Biochemist: Which surface of the target does this antibody Fv cover? The target is MJ1213, an uncharacterized protein from Methanocaldococcus jannaschii.

Its sequence is: MKDRKILNEILSNTINELNLNDKKANIKIKIKPLKRKIASISLTNKTIYINKNILPYLSDEEIRFILAHELLHLKYGKYHINEFEEELLFLFPNKEAILINLINKLHQKK

The starting Fv is: VH: EVQLVQSGAEVKKPGESLKISCKGSGYSFTSYWFGWVRQMPGKGLEWMGIIYPRDSDIRYSPSFQGQVTISADKSITTAYLQWSSLKASDTAMYYCARLRVSLDYITYHWGQGTLVTVSS VL: DIVMTQTPLSSPVTLGQPASISCRSSQSLLDEAGKNELYWLQQRPGQPPRLLIYEVSNRYSGVPDRFSGSGAGTDFTLKISRVEAEDVGVYYCMQVLEIPDTFGGGTKVEIK

This is the structural model for those sequences.
Amino acid sequence: MKDRKILNEILSNTINELNLNDKKANIKIKIKPLKRKIASISLTNKTIYINKNILPYLSDEEIRFILAHELLHLKYGKYHINEFEEELLFLFPNKEAILINLINKLHQKK
Amino acid sequence: EVQLVQSGAEVKKPGESLKISCKGSGYSFTSYWFGWVRQMPGKGLEWMGIIYPRDSDIRYSPSFQGQVTISADKSITTAYLQWSSLKASDTAMYYCARLRVSLDYITYHWGQGTLVTVSS
Amino acid sequence: DIVMTQTPLSSPVTLGQPASISCRSSQSLLDEAGKNELYWLQQRPGQPPRLLIYEVSNRYSGVPDRFSGSGAGTDFTLKISRVEAEDVGVYYCMQVLEIPDTFGGGTKVEIK
């Protein structure tokens, strides 16, 4: 199980990397047994939900990728527009491989 | 670019067997769920079942459990839908689809469809 | 299984006029993260279905902004603000909360 302290540290570092400190993001992480998704963000609740069933098997880099992906919604809104995808690829040139690993973990841990 | 190419139209008689195919390309075939959807003439869409090709984990809709067989051949990146004995009520358009689980939503990428006509 | 009920069955529309399609589910589509797992598909004549809207209101890549979705819980709506000739086809709601995924019966949009 990932320590809550480690999750919050990765979150803080990722907010800094995305230049989101001025959003006054009181962003929280909640761990939920999501049925078919890896993660989700509620912009209203200022909360990132991470799938309980896969979290213990995630590397720190995978967690950083998940958090960056969800936090980009603060910057670009709920749609996956070109600017969203371009910034994500710039931060994670290997995002396709990361995504494939996450999908396989989701399948195995359902 | 992701492409799903289905086998050609079929005209069959009741009681005959049939196996139709869907070849995927442009993506890691074993890393995504692959599914079949039926559309009877003039009717809506019906989810039939899905397969995870890496380990052949197959999940059928209850309406189709025991009615068809879903399978995949990883070596040629191809999924199959199979009947041992066709009925006239099997006349329909059959779509294959790749289910992409994004981080925070699910998408379907669809094949072009295979028309199966079963008549005496 | 979650039953999806769509109305109307047919929506003949004058070019440039709005269309509205309703979808009702037999149970709430709200997930653990507070998202309603209701999707909208478009099937143009002779084509496979394509994704229009995911999670109630999010337009998929390349979908024009004349398409909008709303709703929560068990009641959902797809609106086309000004119908164009290319919008002719059948529209389906789909739930992806629980396997098996299930579809509404479809709504045919046609130009009169």

Structural biologist: It covers a basic loop, target K35, R36 and K37, which faces acidic residues of the light chain, and a second loop around target Y79. Heavy CDR-H3 reaches the helix bearing target F65 and H69, while CDR-H1 and CDR-H2 lie along target I103, N104 and H107. Numbering is sequential along each chain, and I call antibody residues heavy or light. Structures and binding effects alike are computed, not measured, and may be mistaken.

Biochemist: How does heavy V101F compare with the starting design?

Structural biologist: It probably matches it. This CDR-H3 valine only grazes target R36, L99, I103 and L106. Phenylalanine settles against I103, but heavy Y32 leaves that residue and heavy L103 loses its backbone hydrogen bonds to target I38 and A39. Gain and loss may cancel, and valine stays.

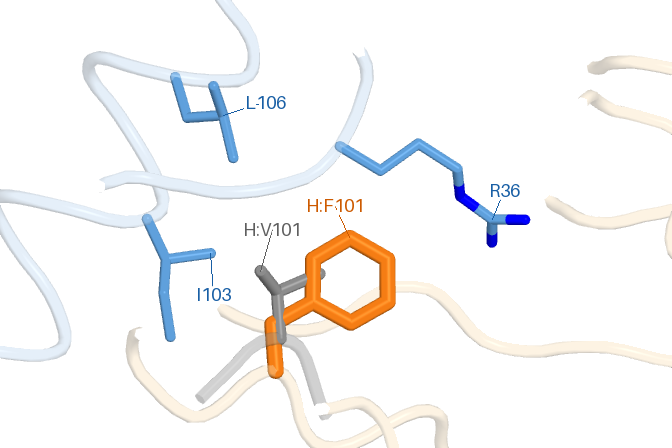
Heavy V101F, with the old side chain in gray, the new one in orange and target R36, I103 and L106 in blue. Here and below, any dashes link polar atoms that lie close in one sampled model; some don't hold up in repeat predictions, and the text doesn't count them.

Biochemist: Does heavy D55T strengthen binding?

Structural biologist: No, predicted binding stays about the same. The CDR-H2 aspartate hydrogen-bonds to target H107, whereas threonine makes no lasting contact. Heavy W33 picks up a hydrogen bond to that histidine, which may compensate.

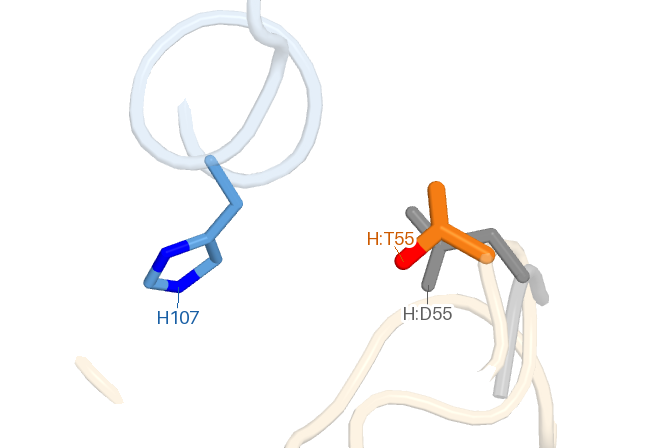
Heavy D55T beside target H107.

Biochemist: In which direction does light K35T push binding?

Structural biologist: Nowhere, by prediction. This CDR-L1 lysine donates a hydrogen bond to the backbone of target I41, and the shorter threonine merely brushes target K37. That bond seems dispensable.

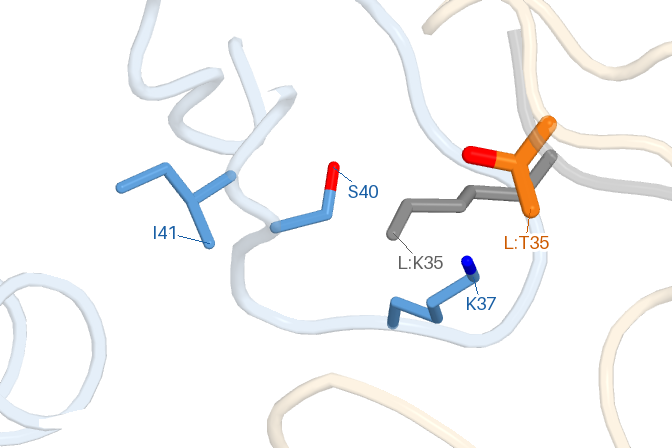
Light K35T with target K37, S40 and I41.

Biochemist: How do you rate light E55W against the best design so far?

Structural biologist: They are probably level. CDR-L2 gives up a salt bridge to target K37, and the tryptophan rests against target H73 instead. Light D31 and E37 still pair with the lysine, which may soften the loss.

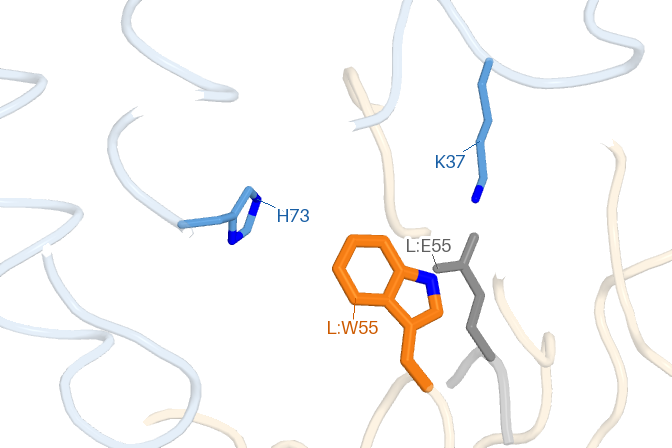
Light E55W with target K37 and H73.

Biochemist: Does heavy V101D tighten binding?

Structural biologist: No, binding is predicted to weaken. Aspartate forms a salt bridge with target R36, which valine only skims, but hydrogen bonds from heavy Y32 to target E96 and from heavy L103 to target I38 disappear. Since phenylalanine is tolerated, I infer that a charge sits poorly near the nonpolar target L99, I103 and L106. The starting design stands.

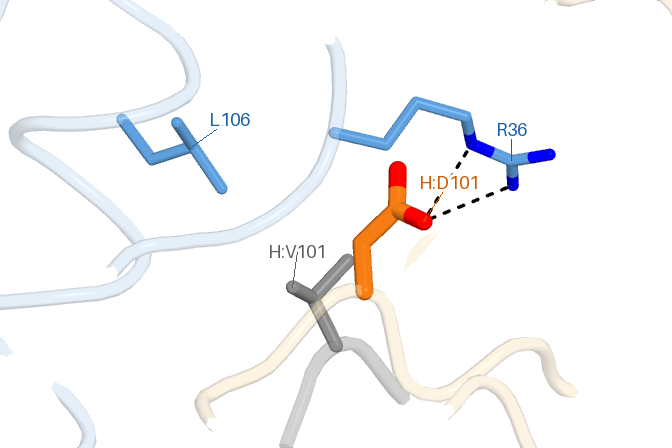
Heavy V101D with target R36 and L106.

Biochemist: Which way does heavy S31N move binding?

Structural biologist: It is expected to stay put. The CDR-H1 serine hardly reaches the helix, while asparagine lies against target I100 and hydrogen-bonds to N104. Next door, however, heavy Y32 loses its hold on target E96 and I103, perhaps offsetting the gain.

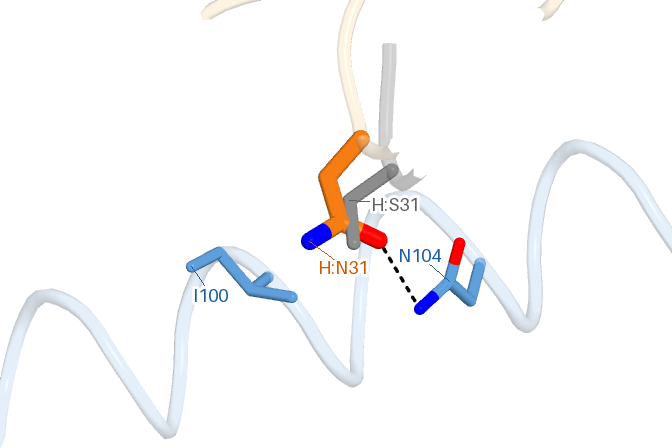
Heavy S31N with target I100 and N104.

Biochemist: How does light G34E measure up to the best design so far?

Structural biologist: It probably outperforms it. Glycine in this CDR-L1 position has no stable contact, and glutamate reaches out to hydrogen-bond with target N45 and Y49. Their amide and hydroxyl are good donors for a carboxylate, and nothing is lost elsewhere, which likely explains the gain. This mutation is carried forward.

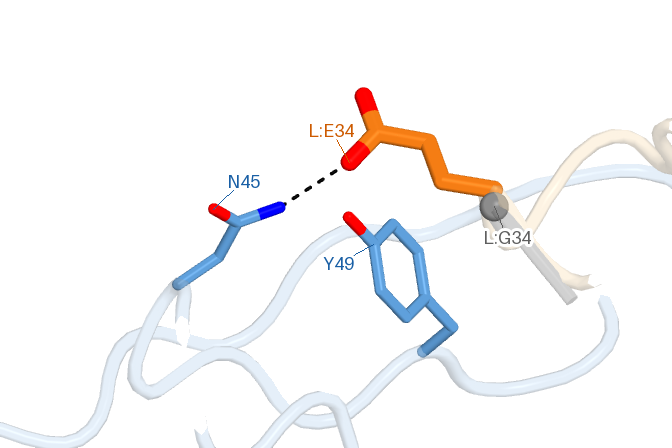
Light G34E with target N45 and Y49.

Biochemist: Does adding light R59W strengthen binding?

Structural biologist: No, computed binding is much the same. In CDR-L2, tryptophan leans on target Y79, which arginine only grazes in this design, but light N58 slips off target K78. Extra aromatic contact here brings no evident benefit, so arginine stays.

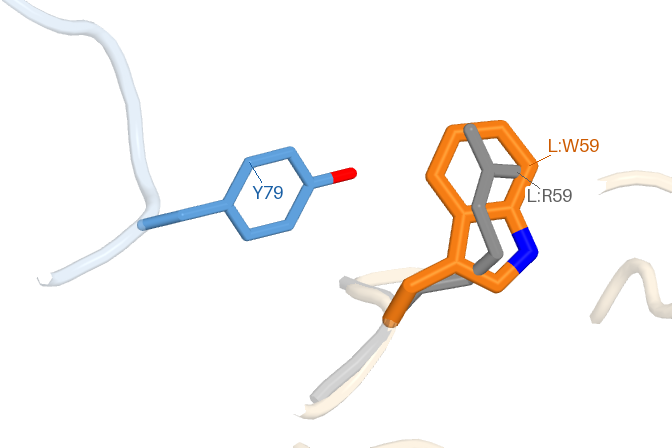
Light R59W beside target Y79.

Biochemist: Where does heavy V101L take binding?

Structural biologist: Neither up nor down, in the prediction. Like valine, leucine makes only glancing contact with target R36. That fits a position that accepts nonpolar side chains of several sizes without rewarding bulk.

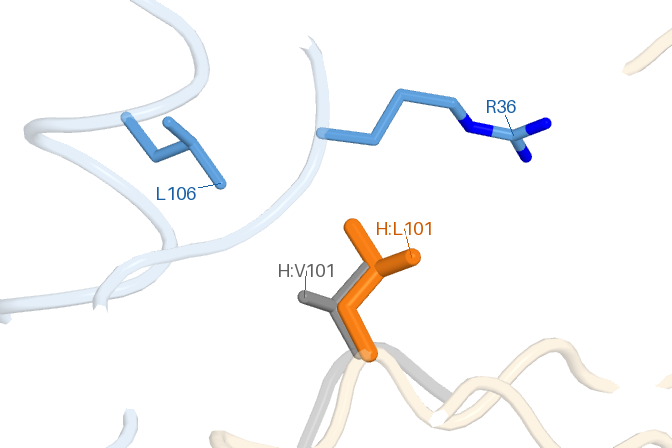
Heavy V101L with target R36 and L106.

Biochemist: How does the heavy D57T mutant compare with the best design so far?

Structural biologist: It probably matches it. Aspartate and threonine both rest against target H107 from CDR-H2, so this contact apparently needs no negative charge.

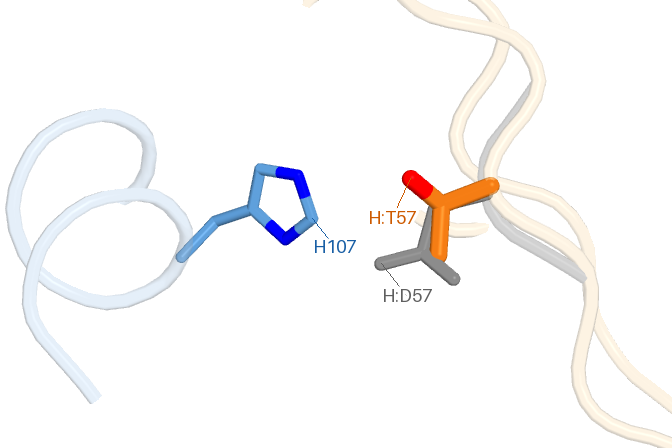
Heavy D57T beside target H107.

Biochemist: Is binding stronger with light V96E?

Structural biologist: No, it is predicted to stay about level. This CDR-L3 residue hydrogen-bonds to target R36 through its backbone, which either amino acid can supply. Despite the nearby positive charge, the glutamate forms no salt bridge.

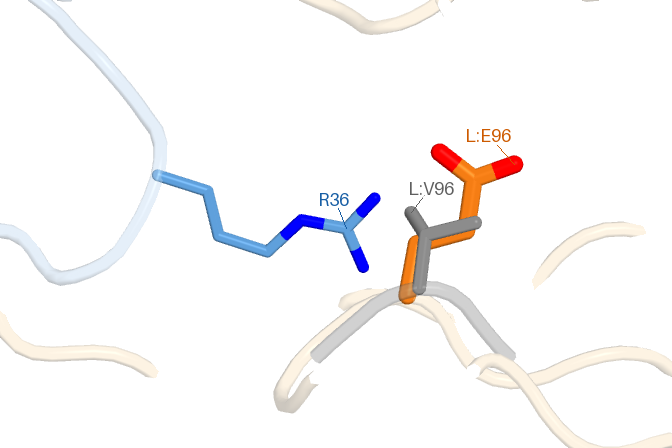
Light V96E beside target R36.

Biochemist: In which direction does light E32G push binding?

Structural biologist: Modelled binding hardly moves. The CDR-L1 glutamate only skims target K32, P33, L34, K35 and Y49, and glycine still brushes most of them. The side chain seems to contribute little.

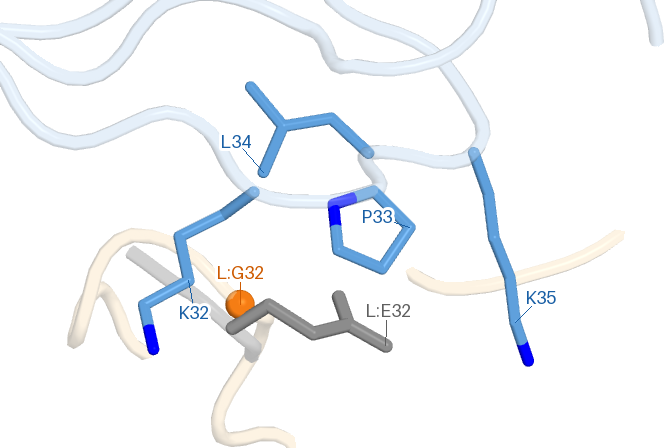
Light E32G with target K32, P33, L34 and K35.

Biochemist: How do you assess heavy S102R?

Structural biologist: It probably ties with the best design so far. The CDR-H3 serine has no lasting partner on the target, while arginine finds a salt bridge with target E85. The cost of ordering and partly dehydrating a long, charged side chain may use up the benefit.

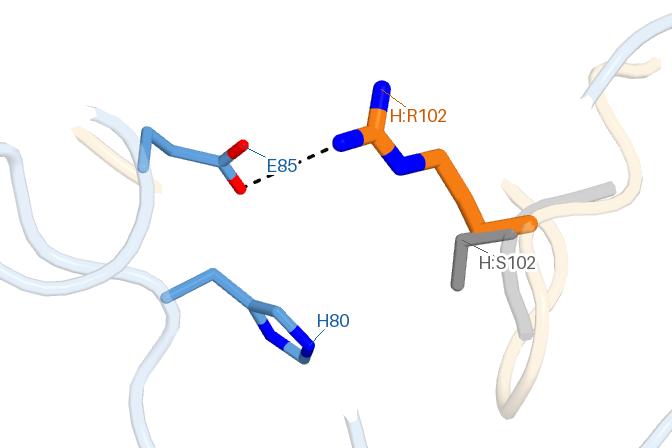
Heavy S102R with target H80 and E85.

Biochemist: Does heavy S102T strengthen binding?

Structural biologist: Yes, predicted binding improves slightly, and the mutation is kept alongside light G34E. Neither serine nor threonine holds a steady contact with the target. Heavy R100 gains a salt bridge to target E96, but that also appears in mutants that bring no gain, so the contacts don't explain this. Possibly the branched threonine steadies the loop.

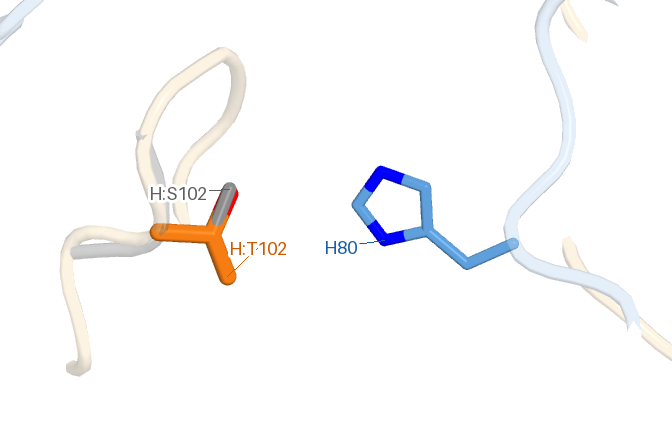
Heavy S102T with target H80.

Biochemist: Which way does heavy Y52F shift binding?

Structural biologist: It is expected to stay where it is. Removing the hydroxyl in CDR-H2 costs the hydrogen bond to target N104, while the ring remains against target H107. The hydroxyl looks optional, but with nothing gained, tyrosine stays.

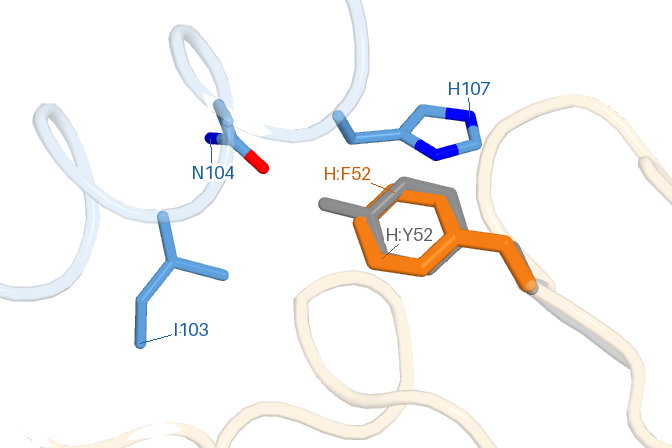
Heavy Y52F with target I103, N104 and H107.

Biochemist: How does heavy L103Y fare against the best design so far?

Structural biologist: It probably underperforms it. The CDR-H3 leucine nestles among target I38, F65, I66 and H69, with a backbone hydrogen bond to A39. Tyrosine keeps F65 and H69 and reaches target L99, but gives up the rest, and heavy Y105 comes away from target H80. The larger ring likely fits this mostly hydrophobic pocket poorly and shifts the loop.

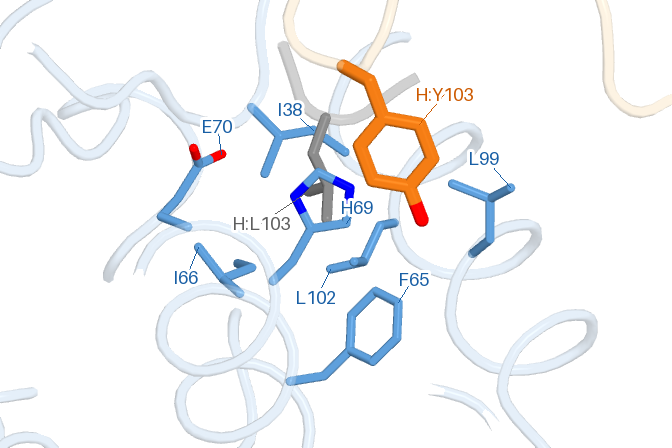
Heavy L103Y with target I38, F65, I66, H69 and L99.

Biochemist: Does heavy R54G make binding stronger?

Structural biologist: Yes, it is predicted to, and it joins the mutations carried forward. The CDR-H2 arginine only brushes target N104, and glycine has no stable contact. Over in CDR-H3, heavy D104 gains hydrogen bonds to target H69 and H80 and no longer sits close to the like-charged target E70, though heavy Y32 and L103 lose hydrogen bonds. That rearrangement may help, but the contacts don't show how the glycine brings it about.

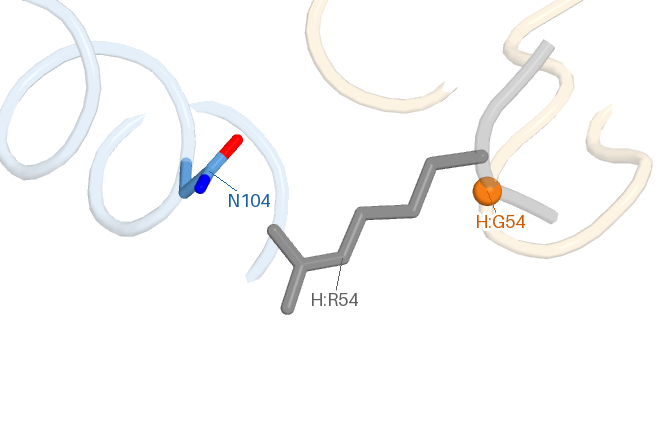
Heavy R54G with target N104.

Biochemist: In which direction does heavy L103N push binding?

Structural biologist: Sharply downward, by prediction. Leucine here lies against target I38, F65 and H69. Asparagine hydrogen-bonds to H69 and, through its backbone, to target A39, but abandons I38 and F65. It is close to leucine in size, so polar bonds seem a poor substitute for nonpolar contact. Together with the tyrosine result, this suggests that both shape and hydrophobicity matter, and leucine stays.

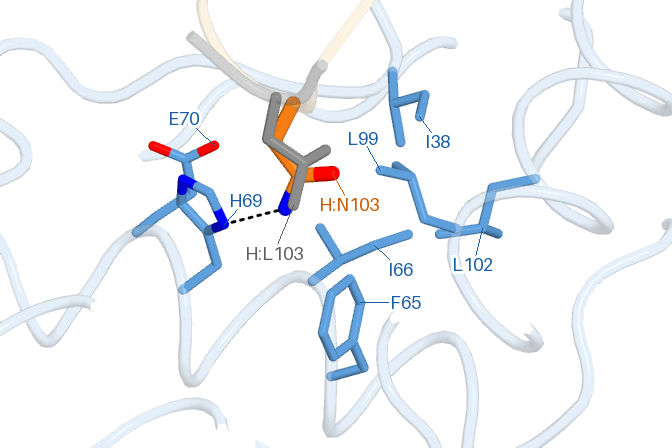
Heavy L103N with target I38, F65, I66 and H69.

Biochemist: Which design comes out best overall?

Structural biologist: The one carrying light G34E, heavy S102T and heavy R54G. It is predicted to bind far better than the starting design, and its interface is modelled with confidence.

Its sequence is: VH: EVQLVQSGAEVKKPGESLKISCKGSGYSFTSYWFGWVRQMPGKGLEWMGIIYPGDSDIRYSPSFQGQVTISADKSITTAYLQWSSLKASDTAMYYCARLRVTLDYITYHWGQGTLVTVSS VL: DIVMTQTPLSSPVTLGQPASISCRSSQSLLDEAEKNELYWLQQRPGQPPRLLIYEVSNRYSGVPDRFSGSGAGTDFTLKISRVEAEDVGVYYCMQVLEIPDTFGGGTKVEIK

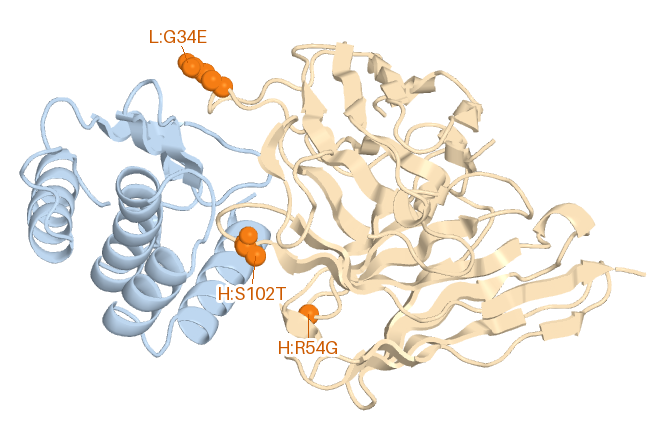
The whole final complex, with the target in pale blue, the antibody in pale orange and the side chains that differ from the start as orange spheres.

Biochemist: So what does this target want from a binder?

Structural biologist: The predictions favor leucine at heavy 103, filling the pocket at target I38, F65 and H69, and a hydrogen-bond acceptor such as glutamate at light 34, within reach of target N45. They also prefer glycine to arginine at heavy 54 and, slightly, threonine to serine at heavy 102.

Around these, the best design meets the basic loop with acids: light D31, E37 and E55 at target K37, light E98 at target K35, and light D101 at target R36. Of those, only light E55 is varied, and it appears replaceable. Heavy D104 hydrogen-bonds to target H69, H73 and H80, while the aromatic heavy W33 and Y52 lie against target H107.

The predictions argue against a polar side chain or a bulky tyrosine at heavy 103, and against aspartate at heavy 101, where nonpolar residues do about equally well. A new salt bridge or hydrogen bond is not enough in itself, especially when it comes at the expense of the hydrophobic contacts of CDR-H3.